Scientist: What surface does the binder cover on this target, the UPF0122 protein H9684_11735 from Bacillota?

Colleague: A largely hydrophobic face of helices, with a loop at one end and charged residues along the rim. The structures and binding effects we discuss are all computed, not measured.

Scientist: The target sequence is: MEISLLFDFYGDMLTEKQRDVVELYYNDDLSLAEIAENAGITRQGVRDSIKRAEAQLLEMEDRLGLARRFRSVREGFEAIQAAAREIQELNARFGYSREIEQRVQTILDLSRQLSEE

The starting binder, with two helices, is: SISRRLAIMKELLYEMRKLFREVRELARRISDPEVSEEIRRIARKYEELLRALEEFVEEEEEEAEERQ

Predicted structure:
């Protein structure tokens, strides 16, 4: 389970300091040295803060299970995309309707957006 | 936030189900009855799948609120 995904679900349950450090490290790709400089603490202090936050995120997922349940829904999106493409092909080949094409393309765009989050 | 992420997912699932329903309704205008029927069959099947996913996400949203 990727920590960045757990942070998306549980980051609001961390302290503000922990949340800031995790965000800089995982989302902004700062090095431990850069984070330490920004926060005015040692690199070891940053490493310890990240490790504690990661442990808390894992504990929350172990108790709540929201990230793994979200993953199950995301796996269903490939089937939705295939269905939309099948309709698109039928519409184009036999009974073309711009209105159907527009709706199917929007479905594909929305399902791709959900997959990328 | 957990509740925000679940709410966004629920809304997107609802929008896709609404779009499949509109496709099913529009397909009635297709003059070829076999193409019309096949598009409507696919759309209805995935409307039902999306409804089930929406219910699953809504249950998860309620459980998350109760755990506070």
């Amino acid at each position: 389970m990727e920590i960045s995904l757990l942070f998306d679900f549980y980051g609001d349950m961390l302290t503000e300091k922990q949340r800031d450090v995790v965000e800089l490290y995982y989302n902004d790709d700062l090095s431990l040295a850069e984070i330490a400089e920004n926060a005015g603490i040692t690199r070891q202090g940053v490493r310890d803060s990240i490790k504690r936050a990661e442990a808390q995120l894992l504990e929350m997922e172990d108790r709540l299970g929201l990230a793994r349940r979200f993953r199950s829904v995301r796996e269903g999106f490939e089937a939705i995309q295939a269905a939309a493409r099948e309709i698109q092909e039928l519409n184009a080949r036999f009974g073309y309707s711009r209105e159907i094409e527009q709706r199917v393309q929007t479905i594909l765009d929305l399902s791709r957006q959900l997959s990328e989050e | 936030s957990i509740s925000r992420r679940l709410a966004i997912m629920k809304e997107l699932l609802y929008e896709m189900r609404k779009l499949f329903r509109e496709v099913r309704e529009l397909a009635r205008r297709i003059s070829d009855p076999e193409v019309s029927e096949e598009i409507r069959r696919i759309a209805r099947k995935y409307e039902e799948l999306l409804r089930a996913l929406e219910e699953f996400v809504e249950e998860e949203e309620e459980e998350a609120e109760e755990r506070q």

What does the first round, V23I+F56Y, do?

Colleague: It is predicted to bind about the same, so the start remains the current lead. The larger I23 keeps target I87 and R103 and adds V104, while Y56 lies against target R69 and V73 as phenylalanine does.

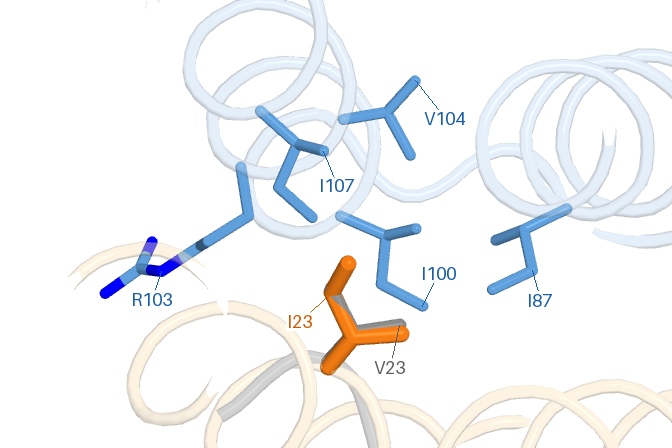
V23I near target I87, R103 and V104, with the old side chain gray, the new one orange and target residues blue. Only one of the repeated predictions is pictured each time, with dashes for its possible hydrogen bonds; the discussion ignores those that don't recur across predictions.

Scientist: And L12R+R67W?

Colleague: Predicted binding is unchanged. R12 still rests on target L114, probably through its hydrocarbon stem. W67 keeps target L64 and removes a positive charge near target R69.

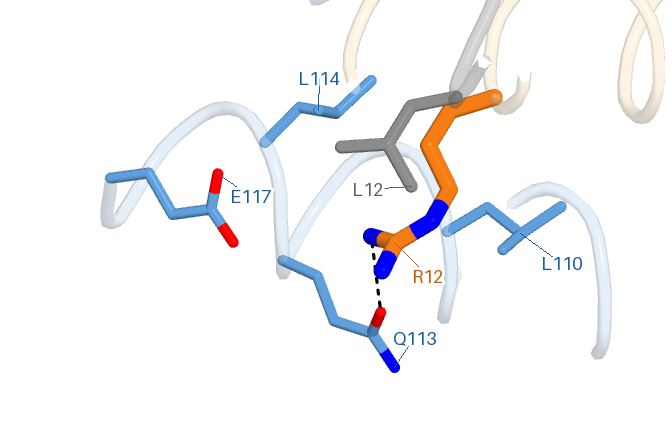
L12R beside target L110, Q113 and L114.

Scientist: What about R29L+I39M?

Colleague: The prediction stays level, though the binder shifts. L29 gives up the salt bridge to target E99, and M39 keeps target L90 but loses I87 and N91. New contacts from binder R5 and I8 may compensate.

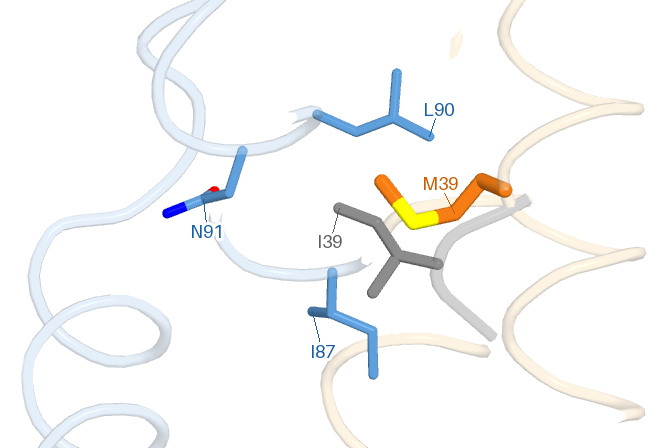
I39M with target I87, L90 and N91.

Scientist: How does I2E+L19A+I30V+F56Y fare?

Colleague: It is predicted to bind worse. Leucine 19 spans target R103, T106 and I107, whereas alanine reaches only I107. E2 leaves target F9, V30 only grazes target F94 and I100, and Y56 loses target V73. Thinner packing is the likely cause, but no single mutation can be blamed.

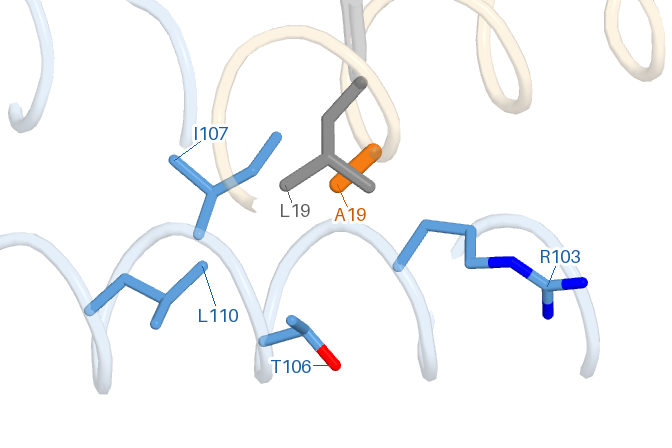
L19A facing target R103, T106 and I107.

Scientist: What happens with L26E+R67L?

Colleague: No real change in predicted binding. E26 keeps target E99 and I100 but loses R103, and its charge sits near that of E99, whose salt bridge with binder R29 disappears. L67 removes a like-charge pairing with target R69, possibly offsetting this.

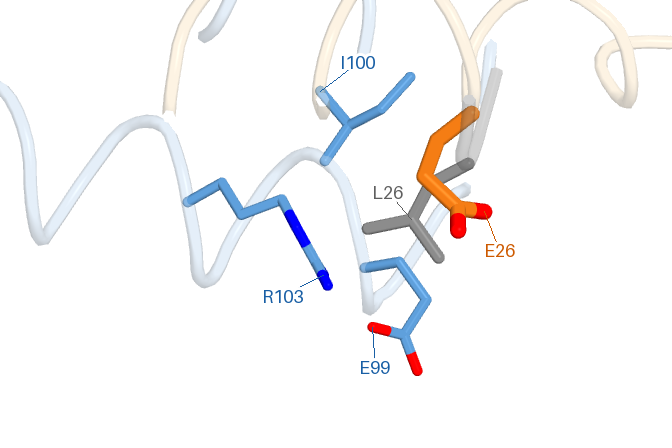
L26E beside target E99, I100 and R103.

Scientist: And R5H+M9K+L26F+V35I?

Colleague: This is expected to bind much like the current lead, in a shifted pose. F26 leaves target E99 and R103 for the loop around F94, which I35 also touches. H5 loses target D8 and F9, and K9 trades target F70 and V73 for F77 and L114.

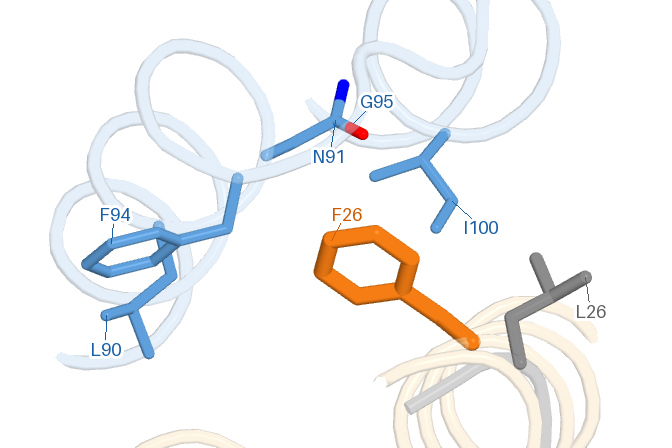
L26F near target N91, F94 and I100, with the old binder laid onto the new pose.

Scientist: What of I2Y+F20V+L26F+V57L?

Colleague: Predicted binding holds steady. Small V20 loses target I80, I87 and I107, and L57 has no lasting contact. But the binder moves, Y2 adds target L66, and F26 again reaches the target loop, perhaps making up the loss.

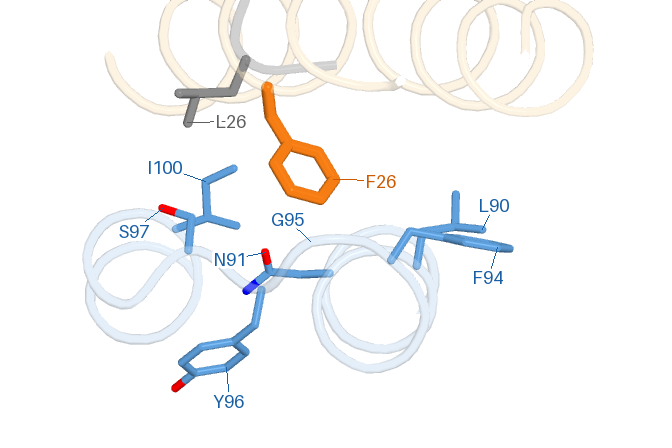
L26F by target N91, F94 and G95, with the old binder overlaid on the new pose.

Scientist: I39V+R67L?

Colleague: It is predicted to bind neither better nor worse. The shorter V39 drops target N91 but keeps its hydrophobic partners, I87 and L90. L67 touches target M13 as well as L64.

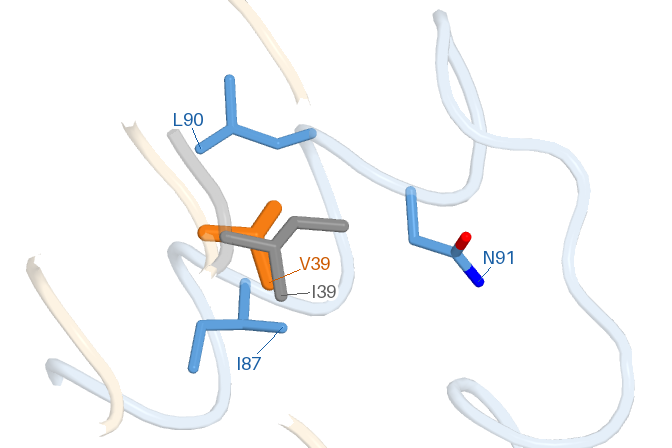
I39V against target I87, L90 and N91.

Scientist: How about M9W+A43M?

Colleague: Modelled binding is similar. Bulky W9 swaps target F70 for F77 and L114 as the binder shifts, while binder L12 and L13 lose those same partners. M43 finds no stable contact.

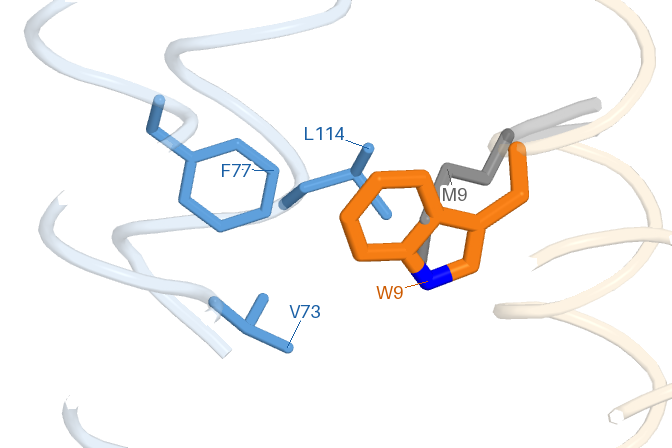
M9W with target V73, F77 and L114, the old binder laid onto the new pose.

Scientist: And I2F+F20W+I30L+E60Y?

Colleague: A predicted tie, with the pose displaced. F2 adds target F70, but W20, despite its size, keeps only target I87. L30 moves from target I100 to F94, and Y60 exchanges a salt bridge with target R69 for packing against M13 and L66.

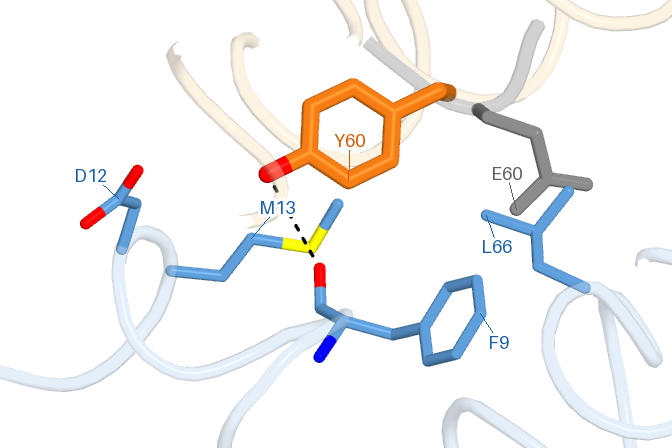
E60Y near target M13 and L66, with the old binder overlaid on the new pose.

Scientist: What does I2E+Y46K do?

Colleague: It leaves predicted binding where it is. E2 loses target F9, and K46 keeps only A83 of the target A79, I80 and A83 patch that tyrosine covers. The binder shifts, and its R4 gains a salt bridge to target E117.

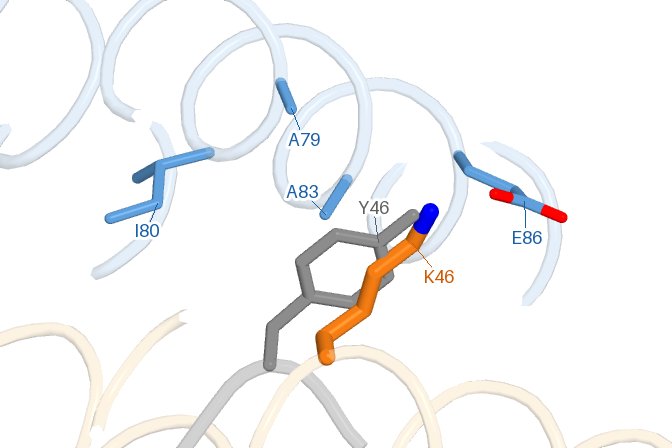
Y46K beside target A79, I80 and A83.

Scientist: R29Q+V35N?

Colleague: The computed result is a draw. Neutral Q29 loses the salt bridge to target E99, while N35 keeps target F94 and hydrogen-bonds to the backbone of L90.

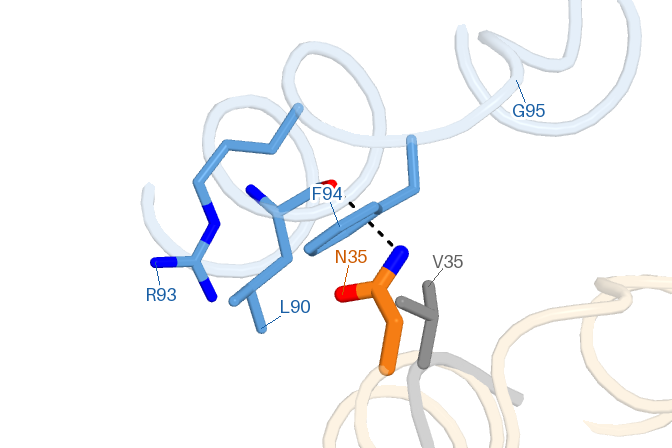
V35N with target L90 and F94.

Scientist: What about E22G+L26Y+F56M+E63L?

Colleague: It is predicted to bind comparably, in a shifted pose. G22 and L63 forfeit salt bridges to target R103 and R69, and M56 trades target R69 for F77. Y26 hydrogen-bonds to the target backbone at L90, F94 and G95, which may balance the losses.

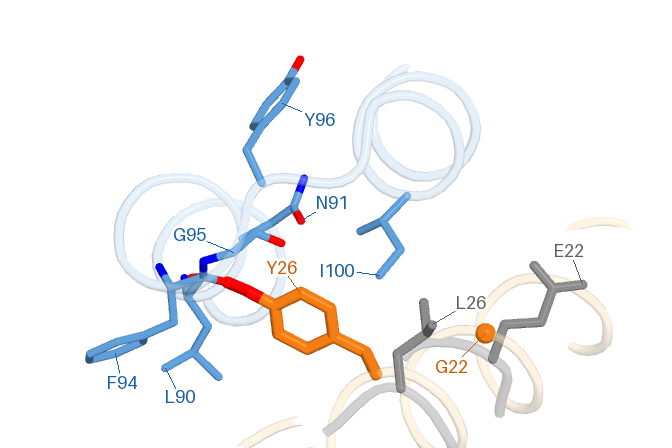
L26Y and E22G near target F94, G95 and I100, with the old binder laid onto the new pose.

Scientist: And E15R+M16I+I30K+E60Q?

Colleague: That design is predicted to bind better and becomes the current lead. K30 keeps target I100 and adds hydrogen bonds to N91 and the backbone of F94 and G95, plausibly because a loop leaves carbonyls free for lysine's amine. R15 settles against target L110, which glutamate only brushes. I16 keeps target I107 and L110 but loses F77 and S111, and Q60 replaces the salt bridge to target R69 with a hydrogen bond. The mutations arrive together, so none gets sole credit.

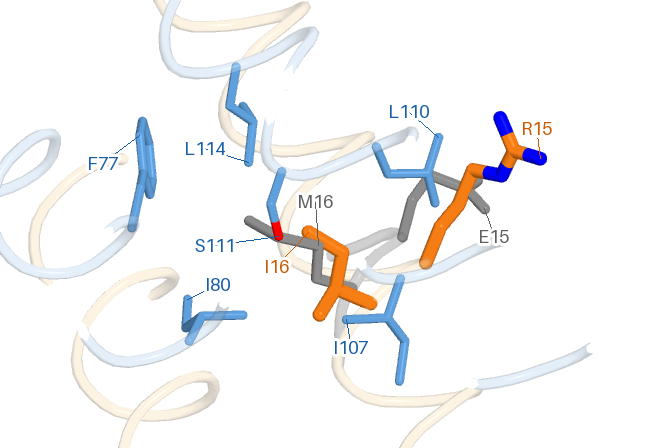
M16I and E15R near target I107 and L110.

Scientist: How does M9F+I16T+F20Y+I42P fare?

Colleague: It is predicted to bind far worse. Binder F9 adds target F77, but the more polar T16 leaves target I107 and L110 for I80, and Y20 keeps only target I87. P42 trades target A83 for L90, and proline tends to disrupt helices. The pose shifts, and I suspect a disturbed hydrophobic center.

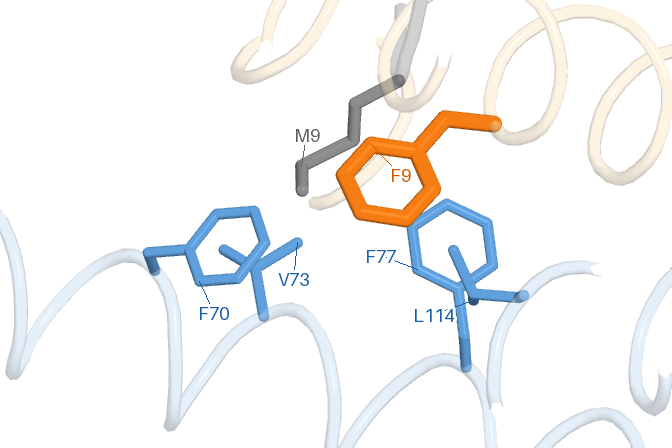
M9F among target F70, V73, F77 and L114.

Scientist: What of M9V+F20M+E22D+V57Q?

Colleague: Worse binding is predicted. V9, D22 and Q57 keep their partners, but flexible M20 holds only target I107, losing I80, A83 and I87. That may be the cost, though binder F56 and E63 also lose target V73 and R69, respectively.

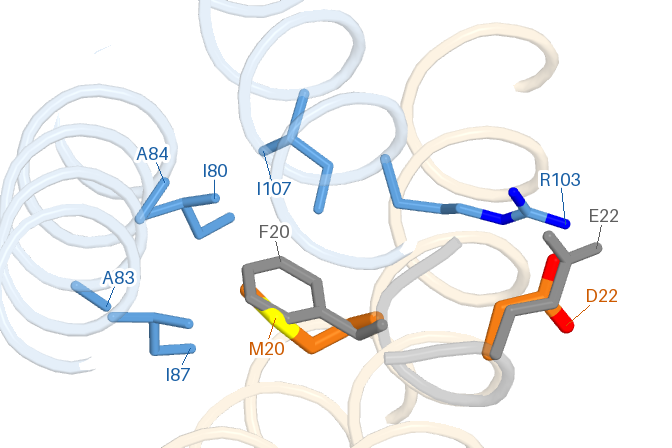
F20M and E22D with target I80, I87, R103 and I107.

Scientist: And L12K+V35A?

Colleague: The pair is predicted to bind better, making this the current lead. Lysine's stem keeps target L114, and its tip hydrogen-bonds to Q113, which leucine can only touch. A35 retains target F94, and binder D32 now reaches it too, perhaps because alanine leaves room. Either mutation could be responsible.

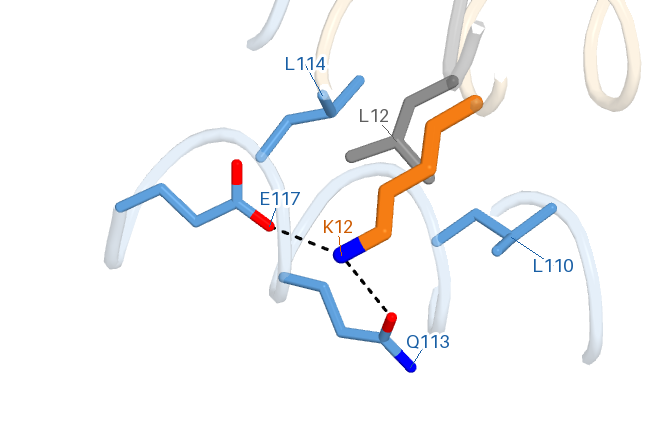
L12K beside target Q113 and L114.

Scientist: E38R+E48A?

Colleague: No gain or loss is predicted. R38 keeps target L90 and removes the like charge near E86, but forms no salt bridge. Position 48 stays off the interface.

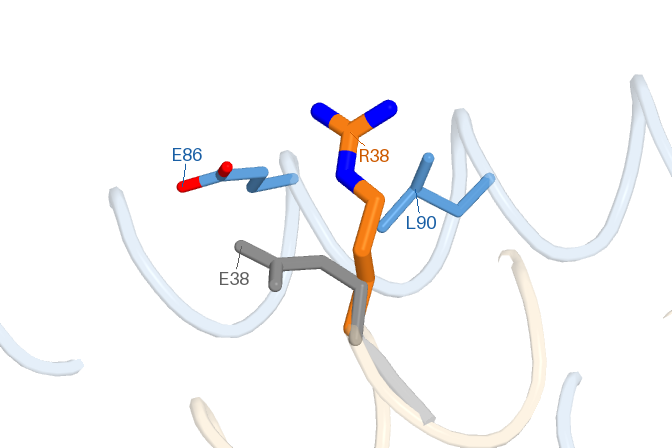
E38R near target E86 and L90.

Scientist: And V23I+A52G?

Colleague: Predicted binding is essentially the same. I23 touches target I87 and R103 as valine does, and G52 stays clear of the target. Binder L49 gains target I80, while binder K30 loses I100.

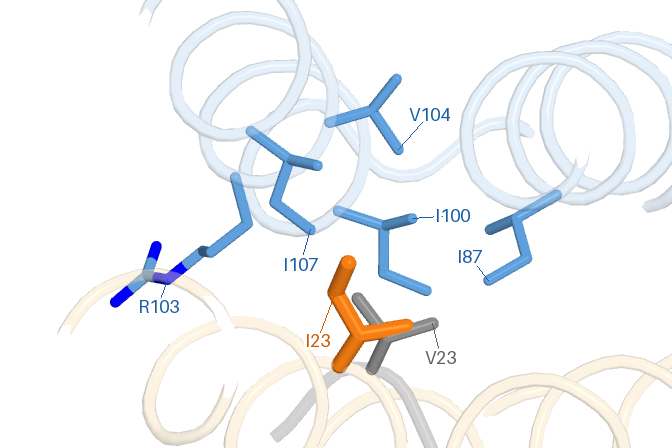
V23I with target I87 and R103.

Scientist: Which design is best overall?

Colleague: The one carrying L12K+E15R+M16I+I30K+V35A+E60Q. It is predicted to bind better than the start, with a confidently modelled interface: SISRRLAIMKEKLYRIRKLFREVRELARRKSDPEASEEIRRIARKYEELLRALEEFVEEQEEEAEERQ

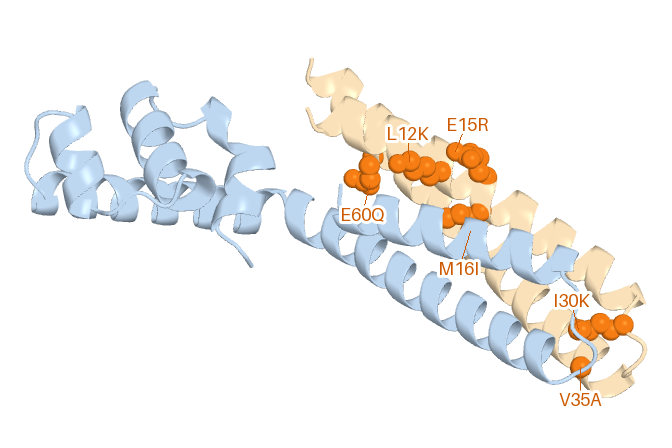
The final complex, target pale blue and binder pale orange, with side chains that differ from the start as orange spheres.

Scientist: So what does this target want from a binder?

Colleague: The predictions favor a hydrophobic center. Binder M9 and L13 cover target F77 and L114, I16 and L19 meet target I107, and F20, V23, I39, I42 and Y46 cover the stretch from target I80 to L90.

Around it, they favor long side chains that both pack and hydrogen-bond: binder K12 at target Q113 and K30 at the F94 loop, with a small A35 nearby. Binder E22, R29 and E63 form salt bridges at the rim, though designs lacking them can tie.

They argue against thinning the central packing, as with alanine at binder position 19, threonine at 16 or methionine at 20, and against proline at 42. Each appears only alongside other mutations, and valine or tryptophan at 20 is tolerated in shifted poses, so these cautions are inferences. Extra bulk by itself brings no predicted gain.